Mutating a minibinder against a pyridoxamine 5'-phosphate oxidase family protein

The target was a protein from the pyridoxamine 5'-phosphate oxidase family, or possibly one domain of it. The site in question was a patch of surface where loops meet parts of helices and strands.

The target's sequence: MNELAKEILDTVEVGALATVNADRTPLVTPLHFARLDDSIIWISEPTARHSVNAFRSGKAEFVVWDDKKRAVFLKTNVAEVSESEKEAAMAAYKKKLPSFMPRCQNPQLYVAPIGKLDEKTTTGNWLHFIA

The starting binder, a helical design of 88 residues: SVVRELAREQARLPEQDRNRFRGMVRAIVVKGEKLDPDAIVEEMRGDMPPEQLERVRRILRFMVENGLPAEVLRSPEFQAEVERLARQ

Predicted structure:
Amino acid sequence: MNELAKEILDTVEVGALATVNADRTPLVTPLHFARLDDSIIWISEPTARHSVNAFRSGKAEFVVWDDKKRAVFLKTNVAEVSESEKEAAMAAYKKKLPSFMPRCQNPQLYVAPIGKLDEKTTTGNWLHFIA
Amino acid sequence: SVVRELAREQARLPEQDRNRFRGMVRAIVVKGEKLDPDAIVEEMRGDMPPEQLERVRRILRFMVENGLPAEVLRSPEFQAEVERLARQ
């Protein structure tokens, strides 16, 4: 995976997830996240609007940016972390975010693939990926 | 068995559609709502192909007809079997 993207994704703790509401209006949700291999992961409620939205449409976008005007944009989809991957996902989450505990009654681990760098839309240090 | 037939049908969904189905079911279970096959299919109609929407409808109707709680779809053992069958 691109080394600049790795640096940004491993350093910045909060990104923004864009999803589409049932009435086709946009929703943007800030999320604490971590990287696991070629994916990002986070914890949310299954009933949260962004969770329901992502599974209804099957589409989401994610952006994270640092204080050096560098950014990673993901055009992606959202899945639940599989049982076989839950331990690794939680370990990655805790390693990156040791002091953060999401306030969820029914916490669920989610995963979104980073995909491949899209050279057509990438500009300088604004890296665009398509899953 | 009834549960094994359910797993077989779910395994025939493409991976992306299995994922969407699981997420919608989890939200329903957390809210404590009853399964309504036609309402769920209508909510999922967006980008899912009609063939796969009909498979989802069949799965949900089968569960309702057999009195199966939605929690069956979430059990780790059930999901492992679905993924095993999908790899065949």

All the structures and binding outcomes here were predicted by computer, and none was measured. The starting design could not be placed on the target with confidence. A script chose the mutations, and each mutant was built from the best design so far and compared with it.

The first mutant changed glutamine 16 to asparagine and isoleucine 59 to valine, and was predicted to bind better than the start. The binder's Asn16, in its second helix, grazed the target's Asn77, while Val59, in the fourth helix, had no lasting contact. With no reliable earlier complex to compare, neither shortened side chain could be given the credit. Both were carried forward.

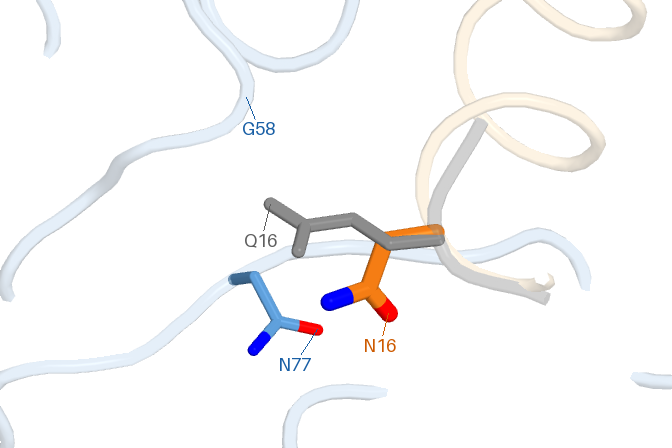
Glutamine 16 to asparagine near the target's Gly58 and Asn77, with the old side chain in gray, the new one in orange and target residues in blue. Each close-up shows one of several predicted models, with close polar atoms joined by dashes; only those that persist from model to model count as bonds in the text.

Changing leucine 68 to isoleucine seemed to favor binding in the prediction, and it was kept. Neither version of this loop residue engaged the target, so the effect was presumably indirect. Elsewhere, the binder's Asn19 gained contact with the target's Phe55 and a hydrogen bond to the backbone of Val78, and the binder's Asp47 formed a salt bridge with the target's Arg24.

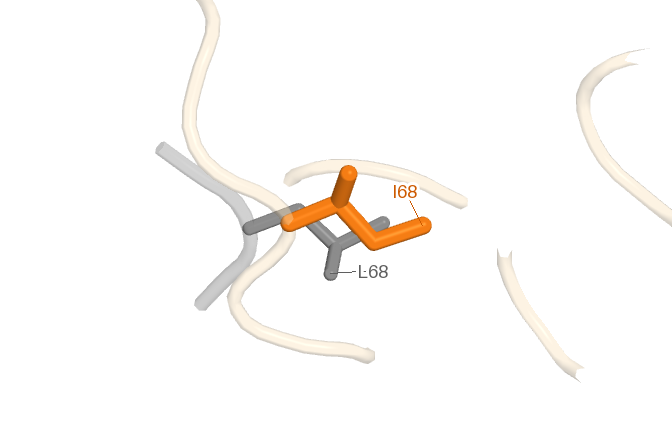
Leucine 68 to isoleucine, with no target residue near enough to draw.

Arginine 20 to asparagine, arginine 26 to leucine and aspartate 47 to glutamate together left the modelled binder far worse at binding, with no dependable placement. The binder's Arg20 had hydrogen-bonded to the backbone of the target's Phe55, Arg56 and Ser57, and its Arg26 had rested against the target's Pro46. Glutamate kept the charge of Asp47 but changed its reach. Any of these disturbances could have mattered.

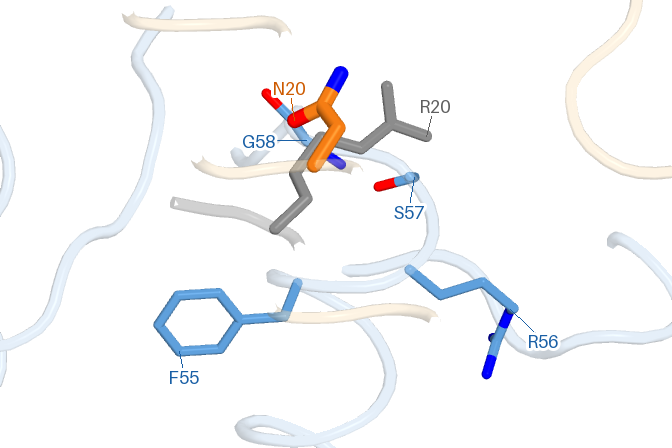
Arginine 20 to asparagine beside the target's Phe55, Arg56, Ser57 and Gly58.

With methionine 24 changed to proline, recognition of the target was expected to deteriorate sharply. The binder's Met24 had lain against the target's Val52, Phe55 and Arg56, and the mutant found no convincing position. Proline lacks the backbone hydrogen that a helix needs, so it probably distorted the second helix as well as removing a nonpolar contact.

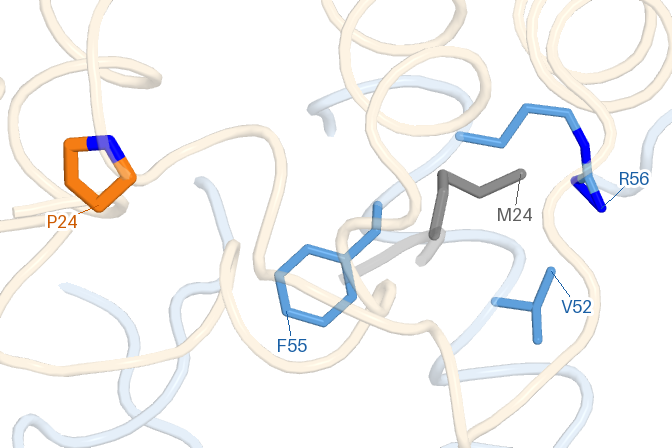
Methionine 24 to proline, overlaid on the earlier pose, with the target's Val52, Phe55 and Arg56.

The next mutant combined asparagine 19 to valine, arginine 22 to valine and glycine 23 to arginine, and its computed binding was far worse. No trustworthy complex emerged. Valines could replace neither the hydrogen bond from the binder's Asn19 to the target's Val78 nor the salt bridge from its Arg22 to the target's Glu80. The binder's Gly23 had skimmed the target's Phe55 and Glu80, where arginine may have lacked room.

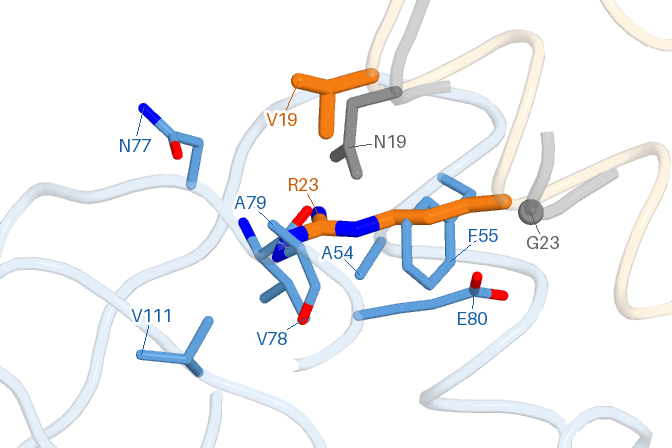
Asparagine 19 to valine and glycine 23 to arginine, overlaid on the earlier pose, near the target's Phe55, Val78, Ala79 and Glu80.

Arginine 20 to glutamate, on its own, appeared strongly unfavorable to predicted binding and left the placement uncertain. Arginine's long side chain had lain along the target's Phe55, Ser57 and Gly58 while donating hydrogen bonds to the backbone there. Glutamate is shorter and cannot donate those bonds, and its negative charge would likely be unwelcome among backbone oxygens.

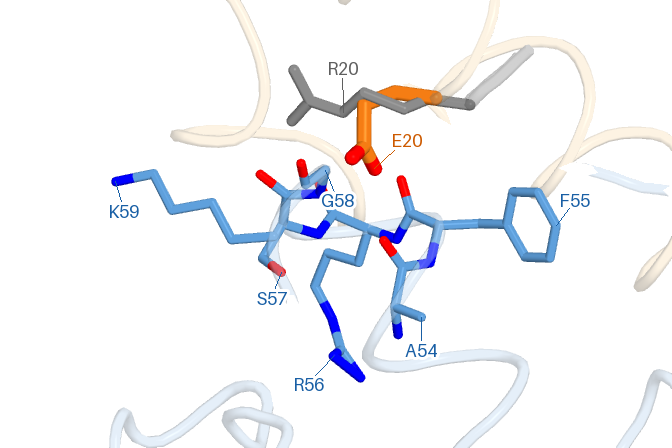
Arginine 20 to glutamate, overlaid on the earlier pose, beside the target's stretch from Ala54 to Lys59.

In the model, alanine 27 to methionine made the binder far worse at engaging the target, and no reliable complex formed. The binder's Ala27 had only brushed the target's Pro46, Thr47 and Val52. Light contact need not mean spare room, and the longer side chain may have held the helix away from the surface.

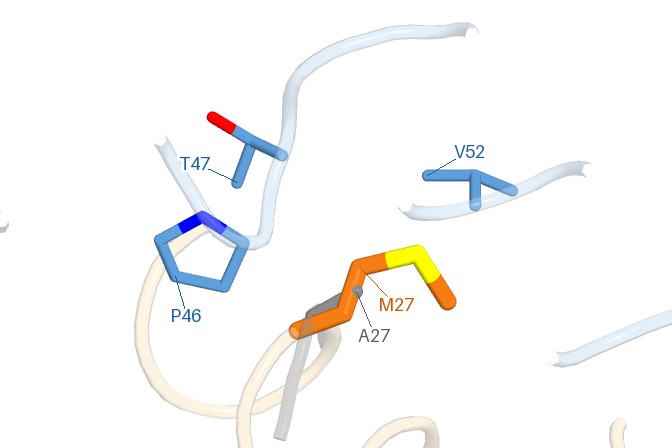
Alanine 27 to methionine facing the target's Pro46, Thr47 and Val52.

When arginine 22 went to histidine, methionine 24 to glutamate and methionine 44 to arginine, predicted recognition fell steeply and the binder's position became unclear. Histidine was a poor substitute in the salt bridge to the target's Glu80. Position 24 now carried a charge where it had met the target's Val52 and Phe55, and position 44 brought a positive charge near the target's Arg56. These plausible costs could not be separated.

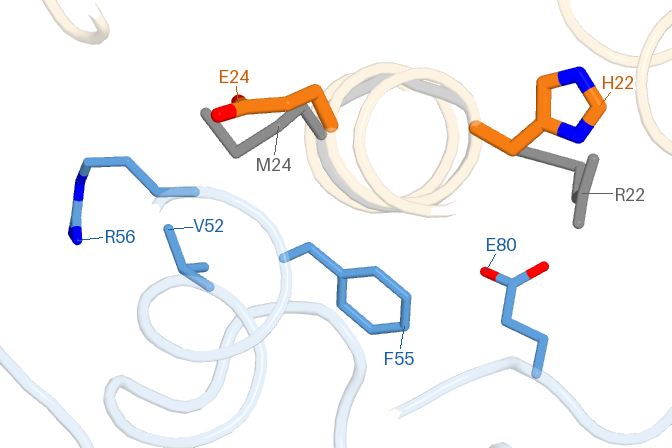
Methionine 24 to glutamate and arginine 22 to histidine, overlaid on the earlier pose, with the target's Val52, Phe55, Arg56 and Glu80.

Alanine 27 to glycine scored as a far worse binder in the prediction, again without a settled complex. Glycine removed the methyl group facing the target's Pro46, Thr47 and Val52, and it also tends to loosen helices. Together with the methionine result, this suggested a position sensitive to size in both directions.

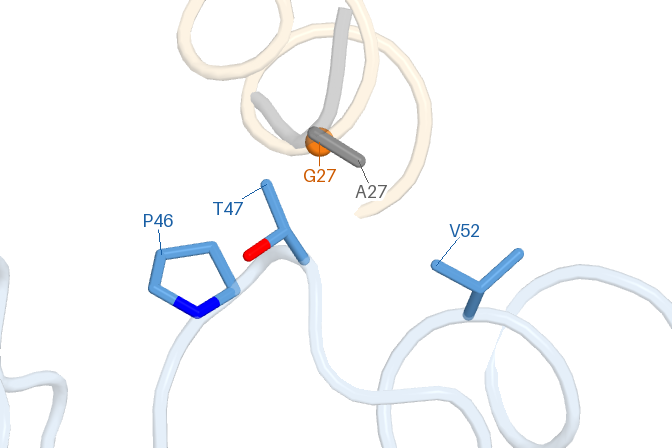
Alanine 27 to glycine facing the target's Pro46, Thr47 and Val52.

Lysine 31 to arginine with arginine 74 to phenylalanine seemed to help modelled binding, and both were carried forward. Position 31 stayed against the target's Thr47. The binder's Arg74 had bonded with the target's Glu80 and Gln108, but had also sat near the like charge of its Lys86. Phe74 made no stable contact, and the binder's Arg26 took over both partners, while its Asn19 and Arg20 lost packing against the target's Phe55. The handover may have preserved useful bonds without the repulsion, although neither mutation was tested alone.

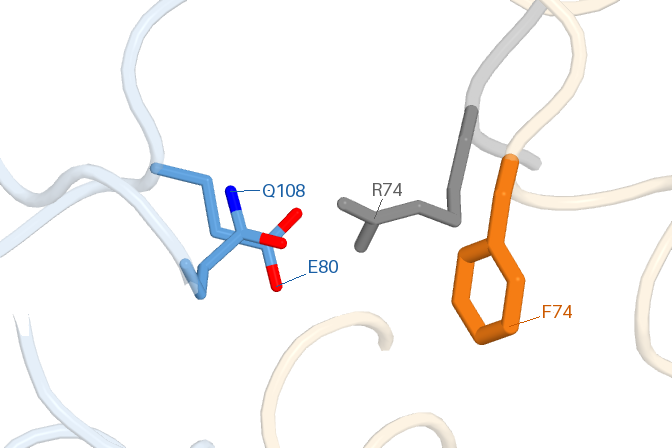
Arginine 74 to phenylalanine with the target's Glu80 and Gln108.

Methionine 24 to leucine and glutamate 43 to leucine appeared to leave the modelled binder worse off. The binder's Leu24 still met the target's Phe55 and Arg56 but no longer Val52. Its Leu43 still touched that arginine, without a complementary charge. The binder's Asp47 traded the target's Arg24 and Ser57 for a salt bridge with Lys59, and its Val30 slipped off the target's Pro46. The pair was dropped.

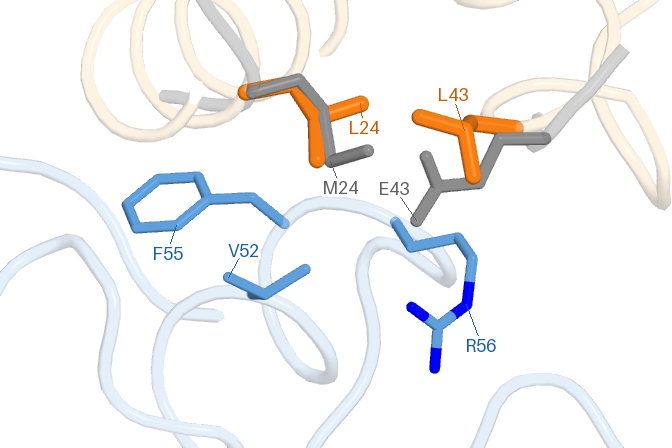
Methionine 24 to leucine and glutamate 43 to leucine by the target's Val52, Phe55 and Arg56.

After arginine 20 to lysine, valine 30 to leucine and aspartate 47 to glutamate, recognition was expected to be far poorer. Each swap was conservative, yet the complex could not be modelled with confidence. Lysine lacks arginine's broad hydrogen-bonding tip, leucine added bulk against the target's Pro46, Thr47 and Asn106, and glutamate lengthened the partner of the target's Arg24. Shape seemed to matter somewhere among them, beyond charge or greasiness.

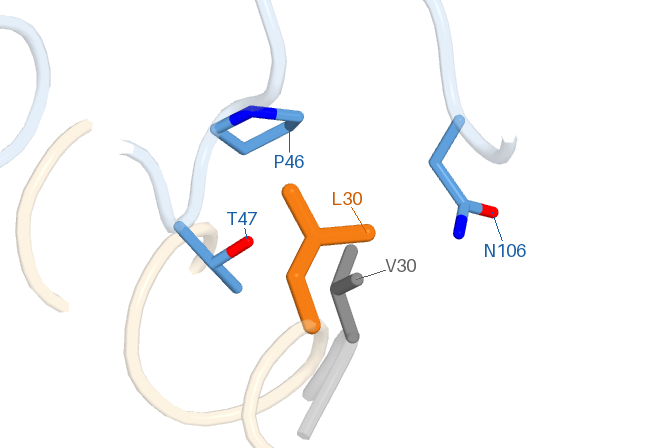
Valine 30 to leucine, overlaid on the earlier pose, with the target's Pro46, Thr47 and Asn106.

Phenylalanine 21 to valine came out better in computed binding and joined the best design so far. Although it sat in the second helix, neither side chain held any regular contact with the target. The contacts did not explain the gain.

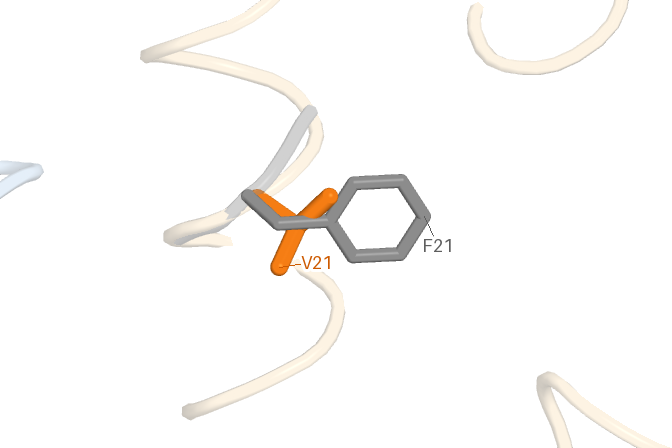
Phenylalanine 21 to valine, with no target residue within drawing distance.

Arginine 20 to aspartate, arginine 45 to leucine and aspartate 47 to isoleucine seemed very unfavorable to predicted binding, leaving no credible complex. The binder's Arg45 had not engaged the target. The other mutations removed the groups that had bonded to the target's backbone around Arg56 and to its Arg24. Given the earlier glutamate result, the change at position 20 might have been enough.

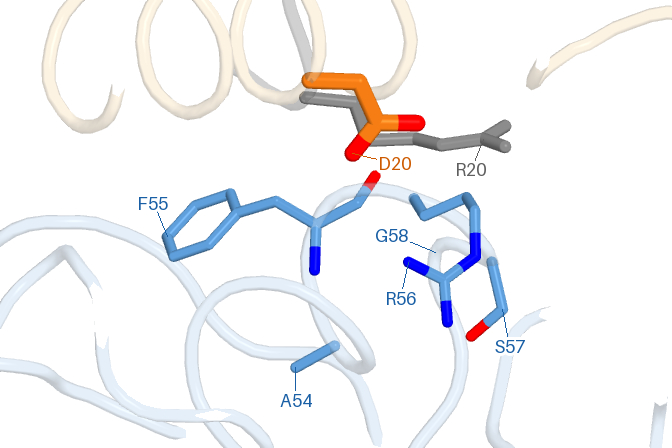
Arginine 20 to aspartate, overlaid on the earlier pose, beside the target's stretch from Ala54 to Gly58.

In this model, alanine 27 to valine left the binder worse at binding, though still in place. Alanine had sat against the target's Thr47, whereas valine met Val52. The binder's Asn16 gained contact with the target's Asn77, but its Asn19 lost hydrogen bonds to the backbone of the target's Val78 and Glu80. The branched side chain may have nudged the helix, so alanine stayed.

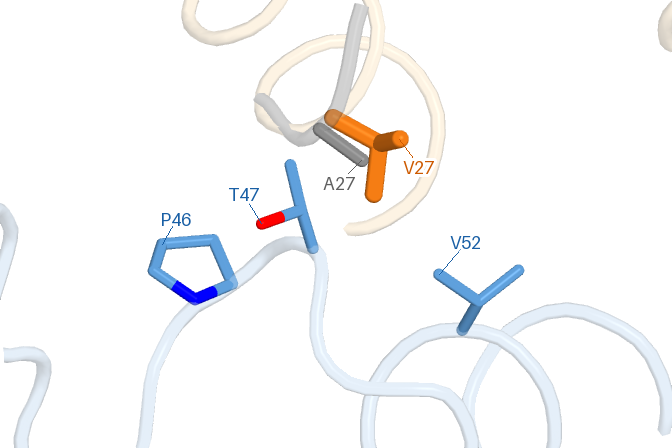
Alanine 27 to valine among the target's Pro46, Thr47 and Val52.

With glutamate 9 changed to leucine, glutamine 10 to methionine and methionine 24 to leucine, recognition was predicted to improve, and all were kept. Positions 9 and 10, in the first helix, stayed clear of the target, and Leu24 met the target's Phe55 and Arg56 as methionine had. The binder's Asn16 gained the target's Asn77, but its Asn19 lost its backbone hydrogen bonds and its Arg22 lost the salt bridge to the target's Glu80. These contacts did not account for the improvement. Leu24 had now appeared in both a worse and a better mutant, so it could only be called tolerated.

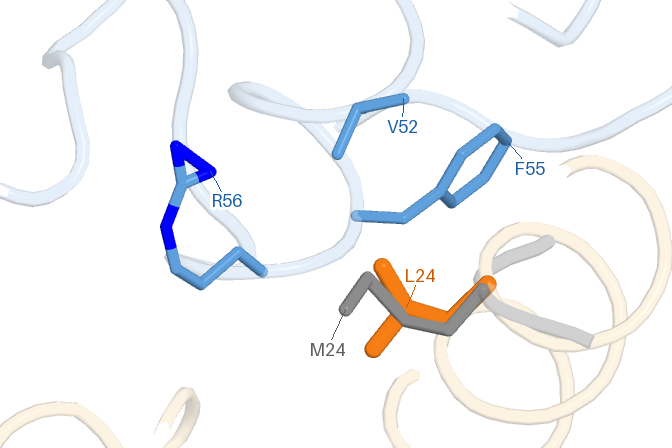
Methionine 24 to leucine with the target's Val52, Phe55 and Arg56.

A mutant carrying asparagine 19 to tyrosine, arginine 20 to asparagine and arginine 26 to glycine was computed to bind far worse, with no reliable placement. Tyrosine put a large ring where asparagine had touched the target's Ala79. Both arginines were also gone, one from the backbone around the target's Arg56 and the other from its Pro46, Glu80 and Gln108. Losing these anchors together was a likely cause.

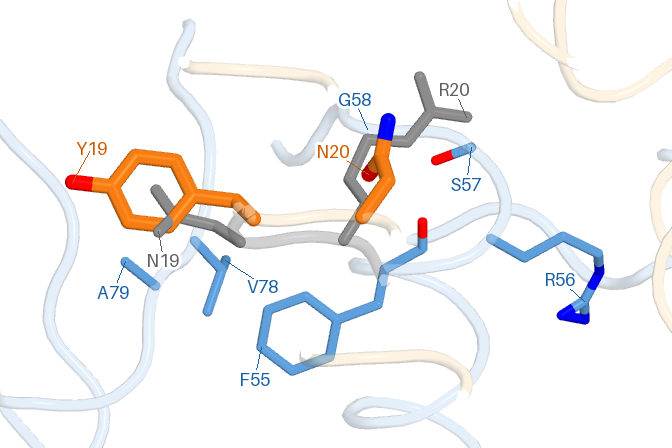
Arginine 20 to asparagine and asparagine 19 to tyrosine, overlaid on the earlier pose, with the target's Phe55 to Gly58, Val78 and Ala79.

Glycine 23 to leucine, alanine 27 to glutamine and glutamate 43 to phenylalanine seemed to harm modelled binding severely, and the binder had no convincing position. Gly23 and Ala27 lay a helical turn apart, facing the target's Phe55 and Thr47 respectively, so enlarging both probably crowded the interface. Phenylalanine also removed the negative charge beside the target's Arg56.

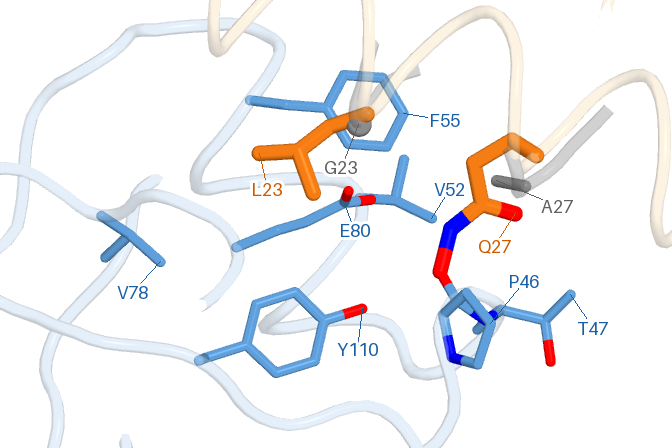
Alanine 27 to glutamine and glycine 23 to leucine near the target's Pro46, Thr47, Val52, Phe55 and Glu80.

Alanine 27 to leucine left the binder predicted to bind worse. Leucine reached the target's Val52 as well as Thr47, and the binder's Asn16 gained a hydrogen bond to the backbone of the target's Gly58. However, the binder's Arg26 lost the target's Gln108, and its Val30 came away from the target's Thr47. Extra bulk apparently displaced neighboring contacts, and alanine was retained.

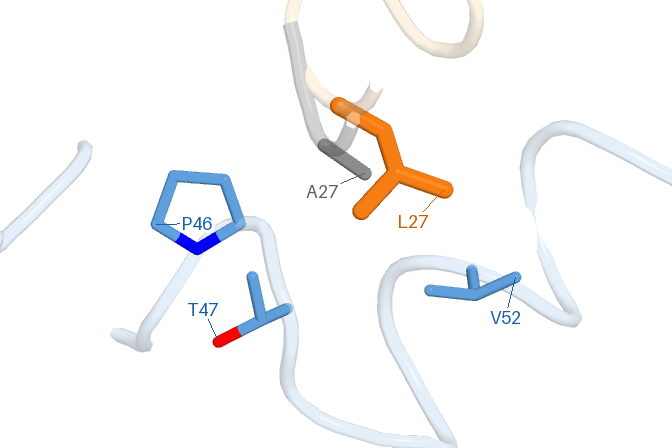
Alanine 27 to leucine against the target's Pro46, Thr47 and Val52.

The best design overall was the mutant that added Leu9, Met10 and Leu24 to the already accepted Asn16, Val21, Arg31, Val59, Ile68 and Phe74. It was predicted to bind far better than the start, with a confidently modelled interface.

Its sequence: SVVRELARLMARLPENDRNRVRGLVRAIVVRGEKLDPDAIVEEMRGDMPPEQLERVRRVLRFMVENGIPAEVLFSPEFQAEVERLARQ

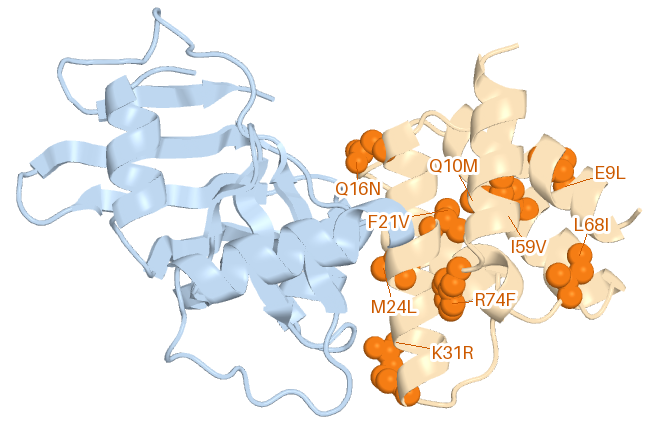
The final complex, with the target in pale blue, the binder in pale orange and side chains that differ from the start as orange spheres.

For this target, the predictions favored a binder whose second helix carried most of the interface. Position 20 called for arginine, hydrogen-bonding to the backbone of the target's Phe55, Arg56 and Ser57. Every mutant that replaced it fared far worse, although only glutamate was tested alone. Another arginine, at position 26, paired with the target's Glu80 and Gln108. Position 24 suited a nonpolar methionine or leucine against the target's Phe55 and Arg56. Position 27 favored alanine against the target's Thr47, with both glycine and larger residues doing worse.

The evidence for the supporting positions was less direct. The favored design kept glycine at 23, Val30 and Arg31 against the target's Thr47, and Asn16 and Asn19 against the target's Asn77 and Ala79. Beyond that helix, the binder's Glu43 lay by the target's Arg56, its Asp47 paired with the target's Arg24, and its Pro76 touched the target's Glu83. The predictions argued against proline at 24, an acid at 20 and extra bulk at 27, and less certainly against enlarging 23 or removing the acids at 43 and 47. Several predicted gains came from positions that did not touch the target, so the rest of the binder seemed to matter too.